Interviewer: The target is the ribosomal protein eL8/eL30/eS12/Gadd45 domain-containing protein, with this sequence: MPGNILFALSLCRKAGALVMGFDSVKDSVGKGKAQLVLCAGDLSEGTRRRVGAFCEDWVEVADLPETQFALAQISKKTTGVFAVTDPELAKLCRKNLAAQAANQKEERPCQ

The starting minibinder is: GSSPFVVPLVVRLKSGEIREFKLHLEGGTPESLIEAFKAAFRSGDAEEKELIKETFRKIMDMYESGEIKELSEETLRKALAKLQ

The two are predicted to dock like this:
């Protein structure tokens, strides 16, 4: 569980707290529902910039190392933009993402 | 009407201090409400920003549930005062 953002996102989806897709996320931010916005690691620069524009300082945006393909296991469709609408689950996502990043920095590739 | 109006937004800091922000709405629409809250948000420090966003969520929840029937100057003043 610690350091696994895909696990955290699956919990968000099961709780009905995961918004998926650019337009749905933009709407969630506009209505003040989104607590954290997450972008896939392979999101185009243009799309990422548009997400930053509608979030501004209003909603935090986190960039995921996972690709849209990897995230499709959660979303069941190819999309690179997500939002978490539950404050406690957003905290869980932040913790797991930070822990995942810390673990990846300590690992060395094996030949 | 749909004329622009201003309502006060009051938040209470952890210190007990009161901070007042002005919500400048271009009209009684949800779009105008979020833009007014975003403007207040930009002017606040970290604690104020969090409280402003929390208040916005509460007002929008009240509007979406039907507790607030319209986003008029009078209804917003009453709703915001209720949340203090």
């Amino acid at each position: 569980m610690p350091g696994n953002i895909l696990f955290a996102l699956s919990l968000c989806r099961k709780a009905g707290a995961l918004v998926m897709g650019f337009d749905s996320v933009k709407d969630s931010v506009g209505k003040g529902k989104a607590q954290l916005v997450l972008c896939a690691g392979d999101l185009s620069e243009g799309t990422r910039r548009r997400v930053g524009a509608f979030c501004e300082d209003w909603v935090e945006v986190a960039d995921l190392p996972e690709t849209q393909f990897a995230l499709a296991q959660i979303s069941k469709k190819t999309t690179g933009v997500f939002a978490v609408t539950d404050p406690e689950l957003a905290k869980l996502c932040r913790k797991n993402l930070a822990a995942q990043a810390a673990n990846q920095k300590e690992e060395r590739p094996c030949q | 009407g749909s004329s622009p109006f201003v309502v006060p937004l009051v938040v209470r800091l952890k210190s007990g201090e009161i901070r007042e922000f002005k919500l400048h709405l271009e009209g009684g629409t949800p779009e105008s409400l979020i833009e007014a809250f975003k403007a207040a948000f930009r002017s606040g420090d970290a604690e104020e920003k969090e409280l402003i966003k929390e208040t916005f969520r509460k007002i929008m929840d009240m509007y979406e549930s039907g507790e607030i029937k319209e986003l008029s100057e009078e209804t917003l003043r009453k709703a915001l005062a209720k949340l203090q």

Designer: All structures and binding outcomes here are computer predictions, not measurements.

Interviewer: The first variant is F56L, in the binder's second helix, where Phe56 rests against the target's Lys31, Gly32 and Trp58. What happens?

Designer: The edit is expected to hurt. The variant has no reliably predicted pose, so contacts cannot say why. The starting design remains the running best.

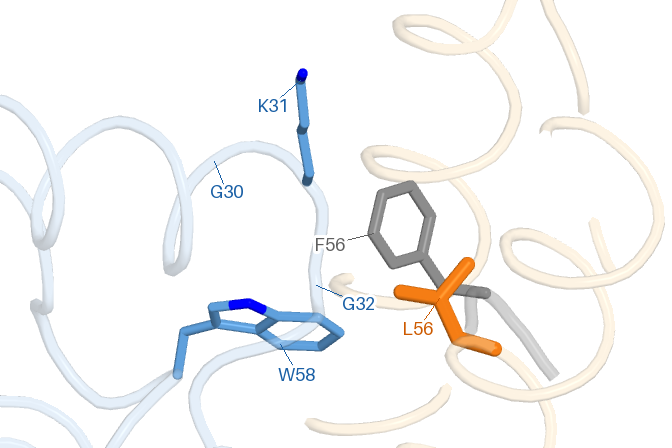
F56L beside target Gly30, Lys31, Gly32 and Trp58, with the old side chain gray, the new one orange and target residues blue. Dashes in these pictures mark polar contacts in a single prediction; the description keeps to bonds found in a majority of the models.

Interviewer: What about F56H, replacing that same phenylalanine?

Designer: It is predicted to stabilize the complex greatly, and becomes the running best. Of the old partners, His56 keeps only target Trp58. Elsewhere, binder Ile34 gains contact with Trp58 and binder Lys38 hydrogen-bonds to the backbone of target Phe54, though binder Glu35 approaches the similarly charged target Glu56. A smaller, polar ring may let the first helix settle better while keeping a flat face that leucine lacks.

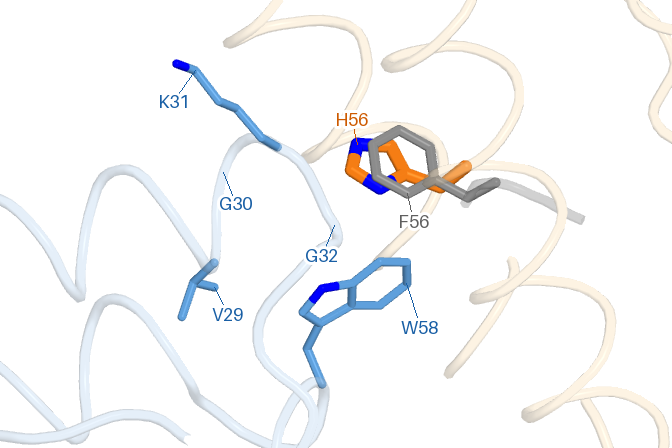
F56H with target Val29, Gly30, Lys31, Gly32 and Trp58.

Interviewer: In the binder's first helix, Lys38 now bonds to that backbone, forms a salt bridge with target Glu56 and lies against target Trp58. How does K38R fare?

Designer: The predicted effect is negative. Arginine keeps those interactions, but binder Phe37 leaves target Trp58 and binder Asp61 loses its salt bridge to target Lys33. The bulkier tip may displace its neighbors, outweighing the relief of binder Glu35 moving away from Glu56.

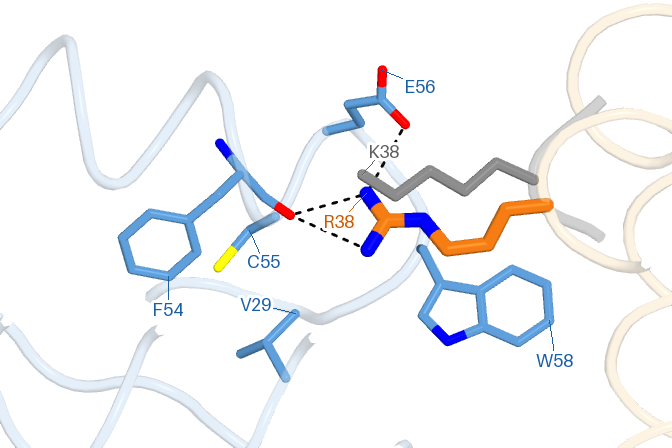
K38R with target Phe54, Glu56 and Trp58.

Interviewer: Arg57, in the binder's second helix, leans on target Gly32. What does R57I do?

Designer: It is computed to be strongly unfavorable, and the binder can no longer be placed with confidence. A short, branched hydrocarbon may suit this loop poorly, but the old contact hardly explains so large an effect.

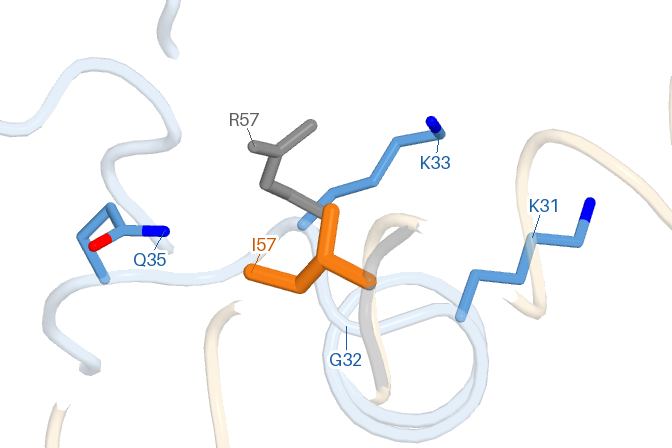
R57I laid onto the earlier design's pose, with target Lys31, Gly32, Lys33 and Gln35.

Interviewer: Arg42, in the binder's first helix, forms salt bridges with target Glu56 and Asp57. And with R42Q?

Designer: Predicted binding is essentially unchanged, so the running best keeps arginine. Glutamine only grazes Asp57, which suggests that those salt bridges add little net benefit, as is common for charges exposed to water.

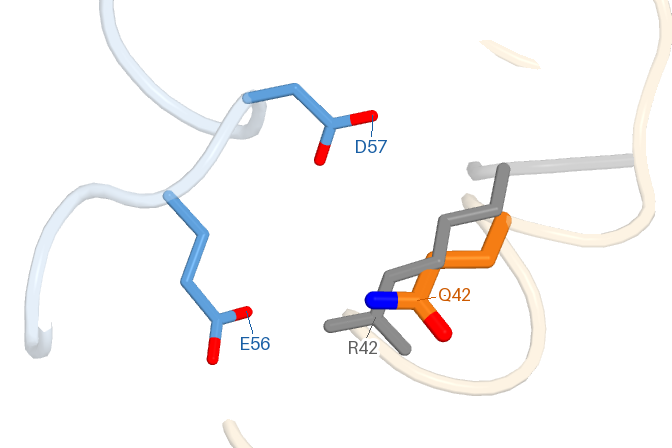
R42Q with target Glu56 and Asp57.

Interviewer: M60Y replaces a methionine in the binder's second helix that touches target Lys31. What is the result?

Designer: It is predicted to destabilize the complex severely. Tyrosine sits against target Lys33 instead. Binder Glu64 loses its packing and salt bridge with Lys31, and binder Lys38 loses its bridge to target Glu56. The rigid ring probably cannot fit where flexible methionine does.

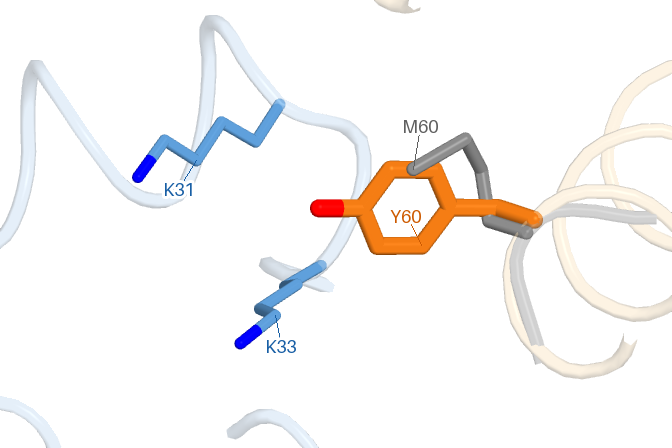
M60Y with target Lys31 and Lys33, the old binder laid onto the new pose.

Interviewer: Back at binder Arg42, paired with target Glu56 and Asp57, what about R42Y?

Designer: That is expected to hurt a great deal. Tyrosine trades the salt bridges for a hydrogen bond to Glu56. Since glutamine gives up the charge without apparent cost, the likelier problem is a bulky aromatic ring beside this acidic loop.

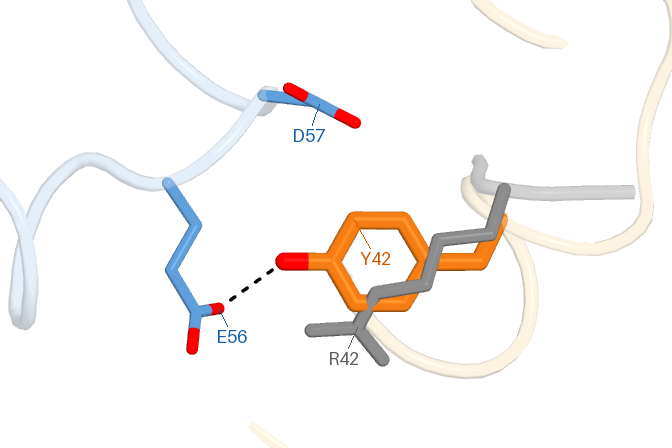
R42Y with target Glu56 and Asp57.

Interviewer: Ile34, in the binder's first helix, nestles against target Val29, Gly30 and Trp58. How does I34A turn out?

Designer: The predicted effect is strongly negative. Alanine just brushes Gly30, and the binder shifts. Its His56 picks up target Gly32, but its Lys38 loses the bonds to target Phe54 and Glu56. Bulk at position 34 seems to hold the helix in place.

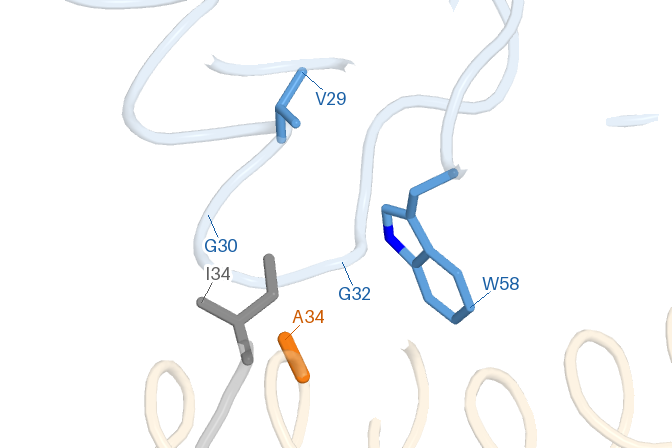
I34A with target Val29, Gly30, Gly32 and Trp58.

Interviewer: Further along that helix, binder Phe41 lies against target Asp57 and Trp58. What comes of F41L?

Designer: It is computed to be unfavorable. Leucine reaches the same partners, and binder His56 gains a hydrogen bond to the backbone of target Gly30, but binder Lys38 loses its salt bridge to target Glu56. Leucine may cover the tryptophan less well than a ring does.

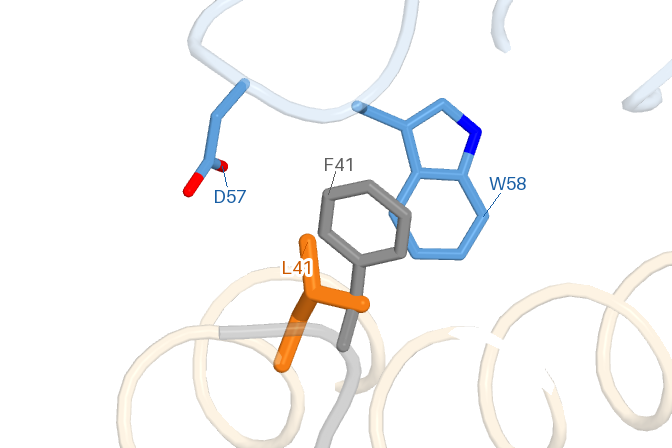
F41L with target Asp57 and Trp58.

Interviewer: And I34F, where the binder's isoleucine touches target Val29, Gly30 and Trp58?

Designer: This edit is expected to help, and it joins F56H in the running best. Phenylalanine keeps those partners and also reaches target Phe54, probably filling the hydrophobic patch more completely. Binder His56 gains a hydrogen bond to the Gly30 backbone, while binder Glu64 loses its packing against target Lys31.

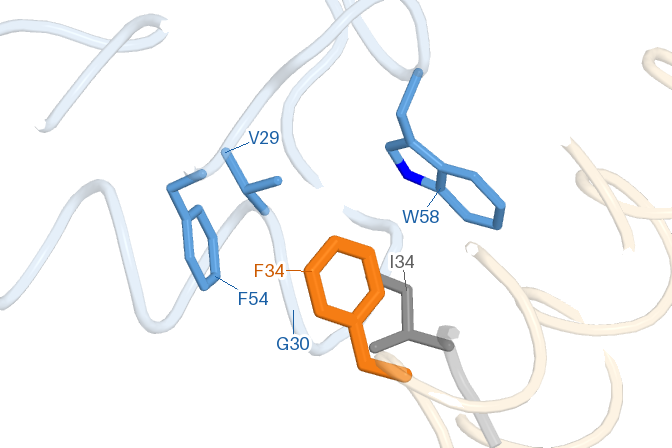
I34F with target Val29, Gly30, Phe54 and Trp58.

Interviewer: On that background, F41V replaces the binder ring next to target Asp57 and Trp58. What follows?

Designer: It is predicted to destabilize the complex. Valine touches only Trp58, and binder Lys38 and Arg42 both lose their salt bridges to target Glu56. Arg42 turns to Asp57 and Lys38 bonds to the backbone of target Ala53, but that apparently cannot make up for the missing ring.

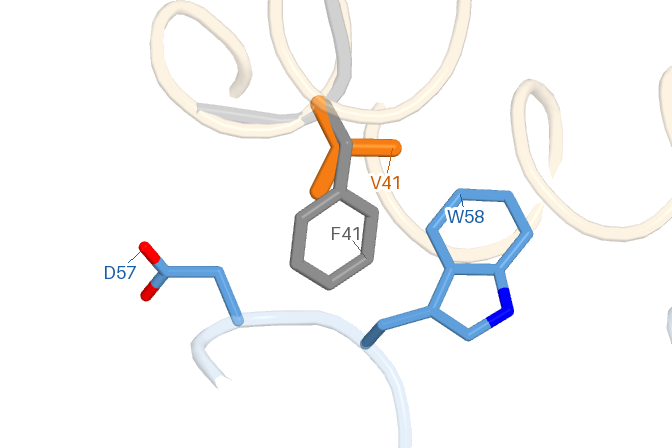
F41V with target Asp57 and Trp58.

Interviewer: Ser32, in the binder's first helix, makes no lasting contact with the target. What does S32A do?

Designer: The predicted effect is neutral, and serine stays. Alanine does not engage the target either, which probably explains it. Binder Glu64 settles against target Lys31 again, without evident benefit.

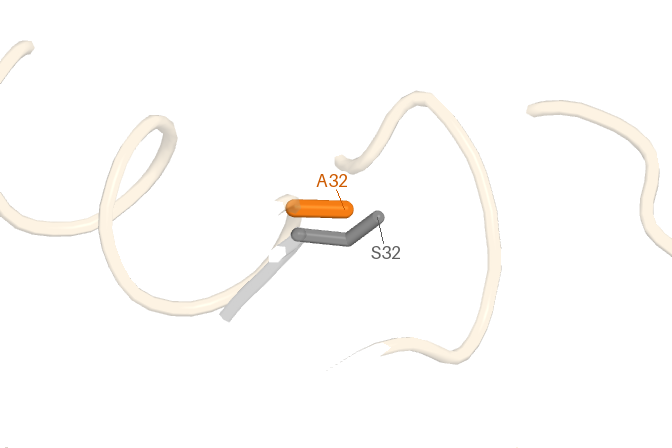
S32A, with no target residue near enough to be drawn.

Interviewer: K38E changes the binder lysine that meets the target's Phe54 backbone, Glu56 and Trp58. How does it do?

Designer: It is computed to be highly unfavorable. Glutamate still touches Trp58, but the hydrogen bond and salt bridge are gone, and its negative charge sits near Glu56. Binder Phe34 also loses contact with Phe54. Repulsion probably compounds the lost bonds.

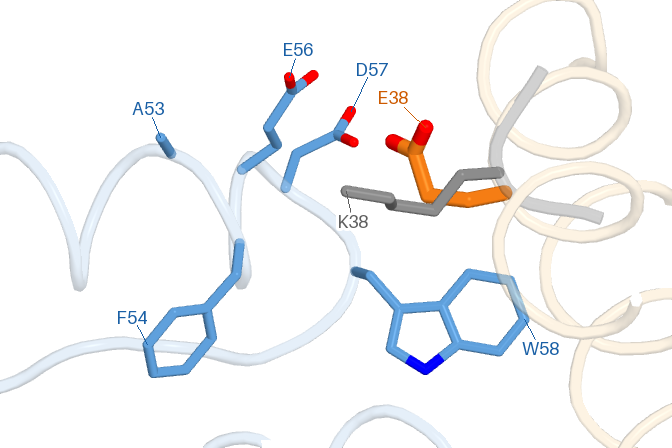
K38E with target Ala53, Phe54, Glu56, Asp57 and Trp58.

Interviewer: Binder Phe34 covers target Val29, Gly30, Phe54 and Trp58. What about F34N?

Designer: The edit is expected to hurt. Asparagine hydrogen-bonds to Trp58 and the backbones of Val29 and Gly30, and lies along target Gly30, Lys31 and Gly32. However, the Phe54 contact goes, and binder Lys38 and His56 lose their bonds to the target backbone. The new polar contacts seem not to repay the lost hydrophobic packing.

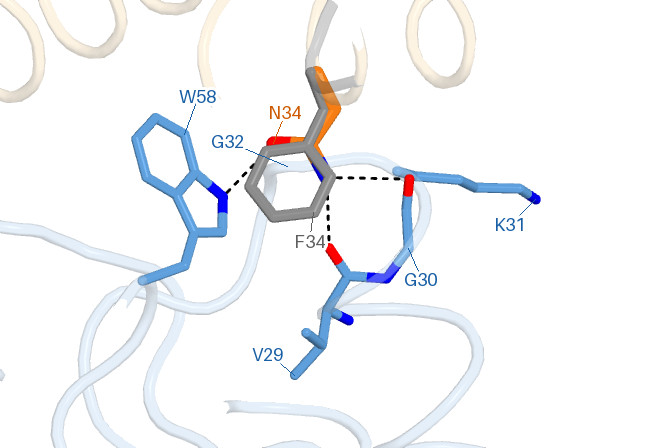
F34N with target Val29, Gly30, Lys31, Gly32 and Trp58, the old binder laid onto the new pose.

Interviewer: Returning to binder Phe41, against target Asp57 and Trp58, what does F41R give?

Designer: Its predicted effect is negative. Arginine forms a salt bridge with Asp57 and stays against Trp58, but that pairing appears to be worth less than the aromatic ring.

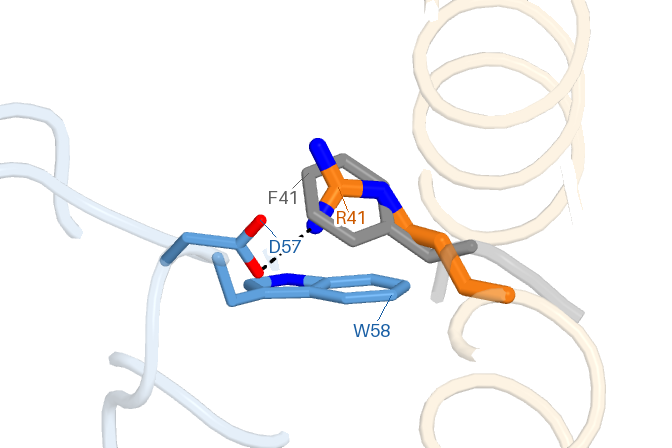
F41R with target Asp57 and Trp58.

Interviewer: And F41K, replacing the same ring beside the same partners?

Designer: It is predicted to destabilize the complex greatly. Lysine also pairs with target Asp57 and touches Trp58, while binder Lys38 gains packing against target Glu56. The contacts do not explain why it fares worse than arginine, though arginine's flat tip may imitate a ring better.

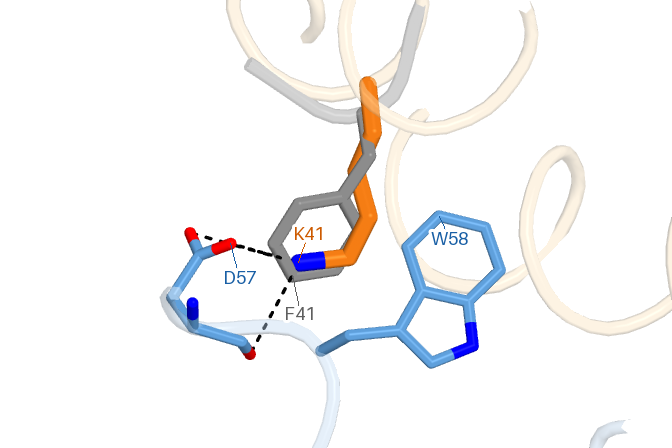
F41K with target Asp57 and Trp58.

Interviewer: Phe37, in the binder's first helix, also rests on target Trp58. What happens with F37M?

Designer: Computed binding stays about level, so the running best keeps phenylalanine. Methionine maintains the Trp58 contact, and binder Glu64 regains packing against target Lys31. A flexible hydrophobic side chain seems sufficient here.

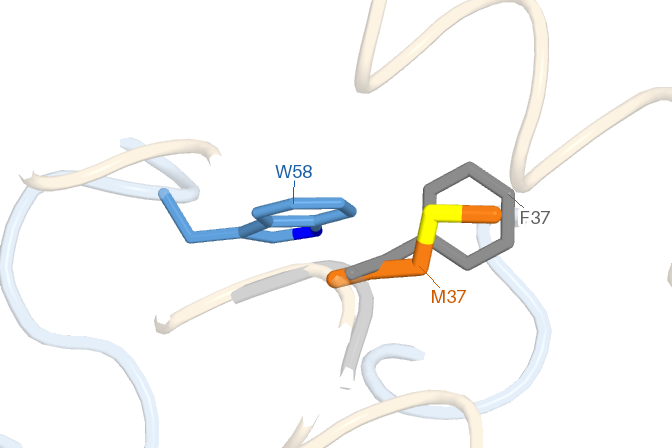
F37M with target Trp58.

Interviewer: Which design is best overall?

Designer: The one carrying F56H+I34F. Relative to the start, it is predicted to stabilize the complex greatly, and its interface is modelled with confidence. Its sequence is: GSSPFVVPLVVRLKSGEIREFKLHLEGGTPESLFEAFKAAFRSGDAEEKELIKETHRKIMDMYESGEIKELSEETLRKALAKLQ

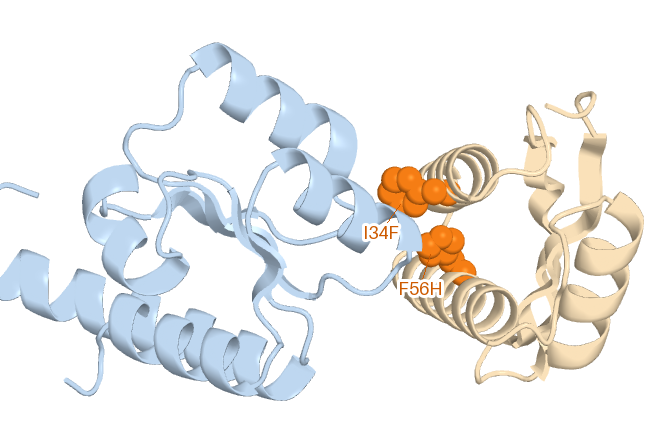
The whole final complex, with the target pale blue, the binder pale orange and the side chains changed by F56H+I34F as orange spheres.

Interviewer: What does this target want from a binder?

Designer: The predictions favor surrounding target Trp58, here with binder Phe34, Phe37, Lys38, Phe41, Lys53 and His56, with Lys53 also bonding to its backbone. Binder position 34 does best with a large hydrophobic ring that reaches target Phe54. Position 41 favors phenylalanine over the aliphatic and positively charged replacements tried, whereas 37 also accepts methionine. Position 56 favors histidine, which can touch Trp58 while bonding to the backbone of target Gly30.

Around that core, the predictions favor lysine at binder position 38, for the target's Phe54 backbone and Glu56. They also favor keeping binder Arg57 and Met60 by the target's stretch from Lys31 to Lys33, where binder Glu64 supplies salt bridges. Binder position 42 takes either arginine or glutamine.

On the binder, they argue against a small or polar residue at 34, glutamate or arginine at 38, tyrosine at 42 or 60, leucine at 56 and isoleucine at 57. At 34 and 41, new hydrogen bonds or salt bridges are not expected to compensate for giving up an aromatic ring.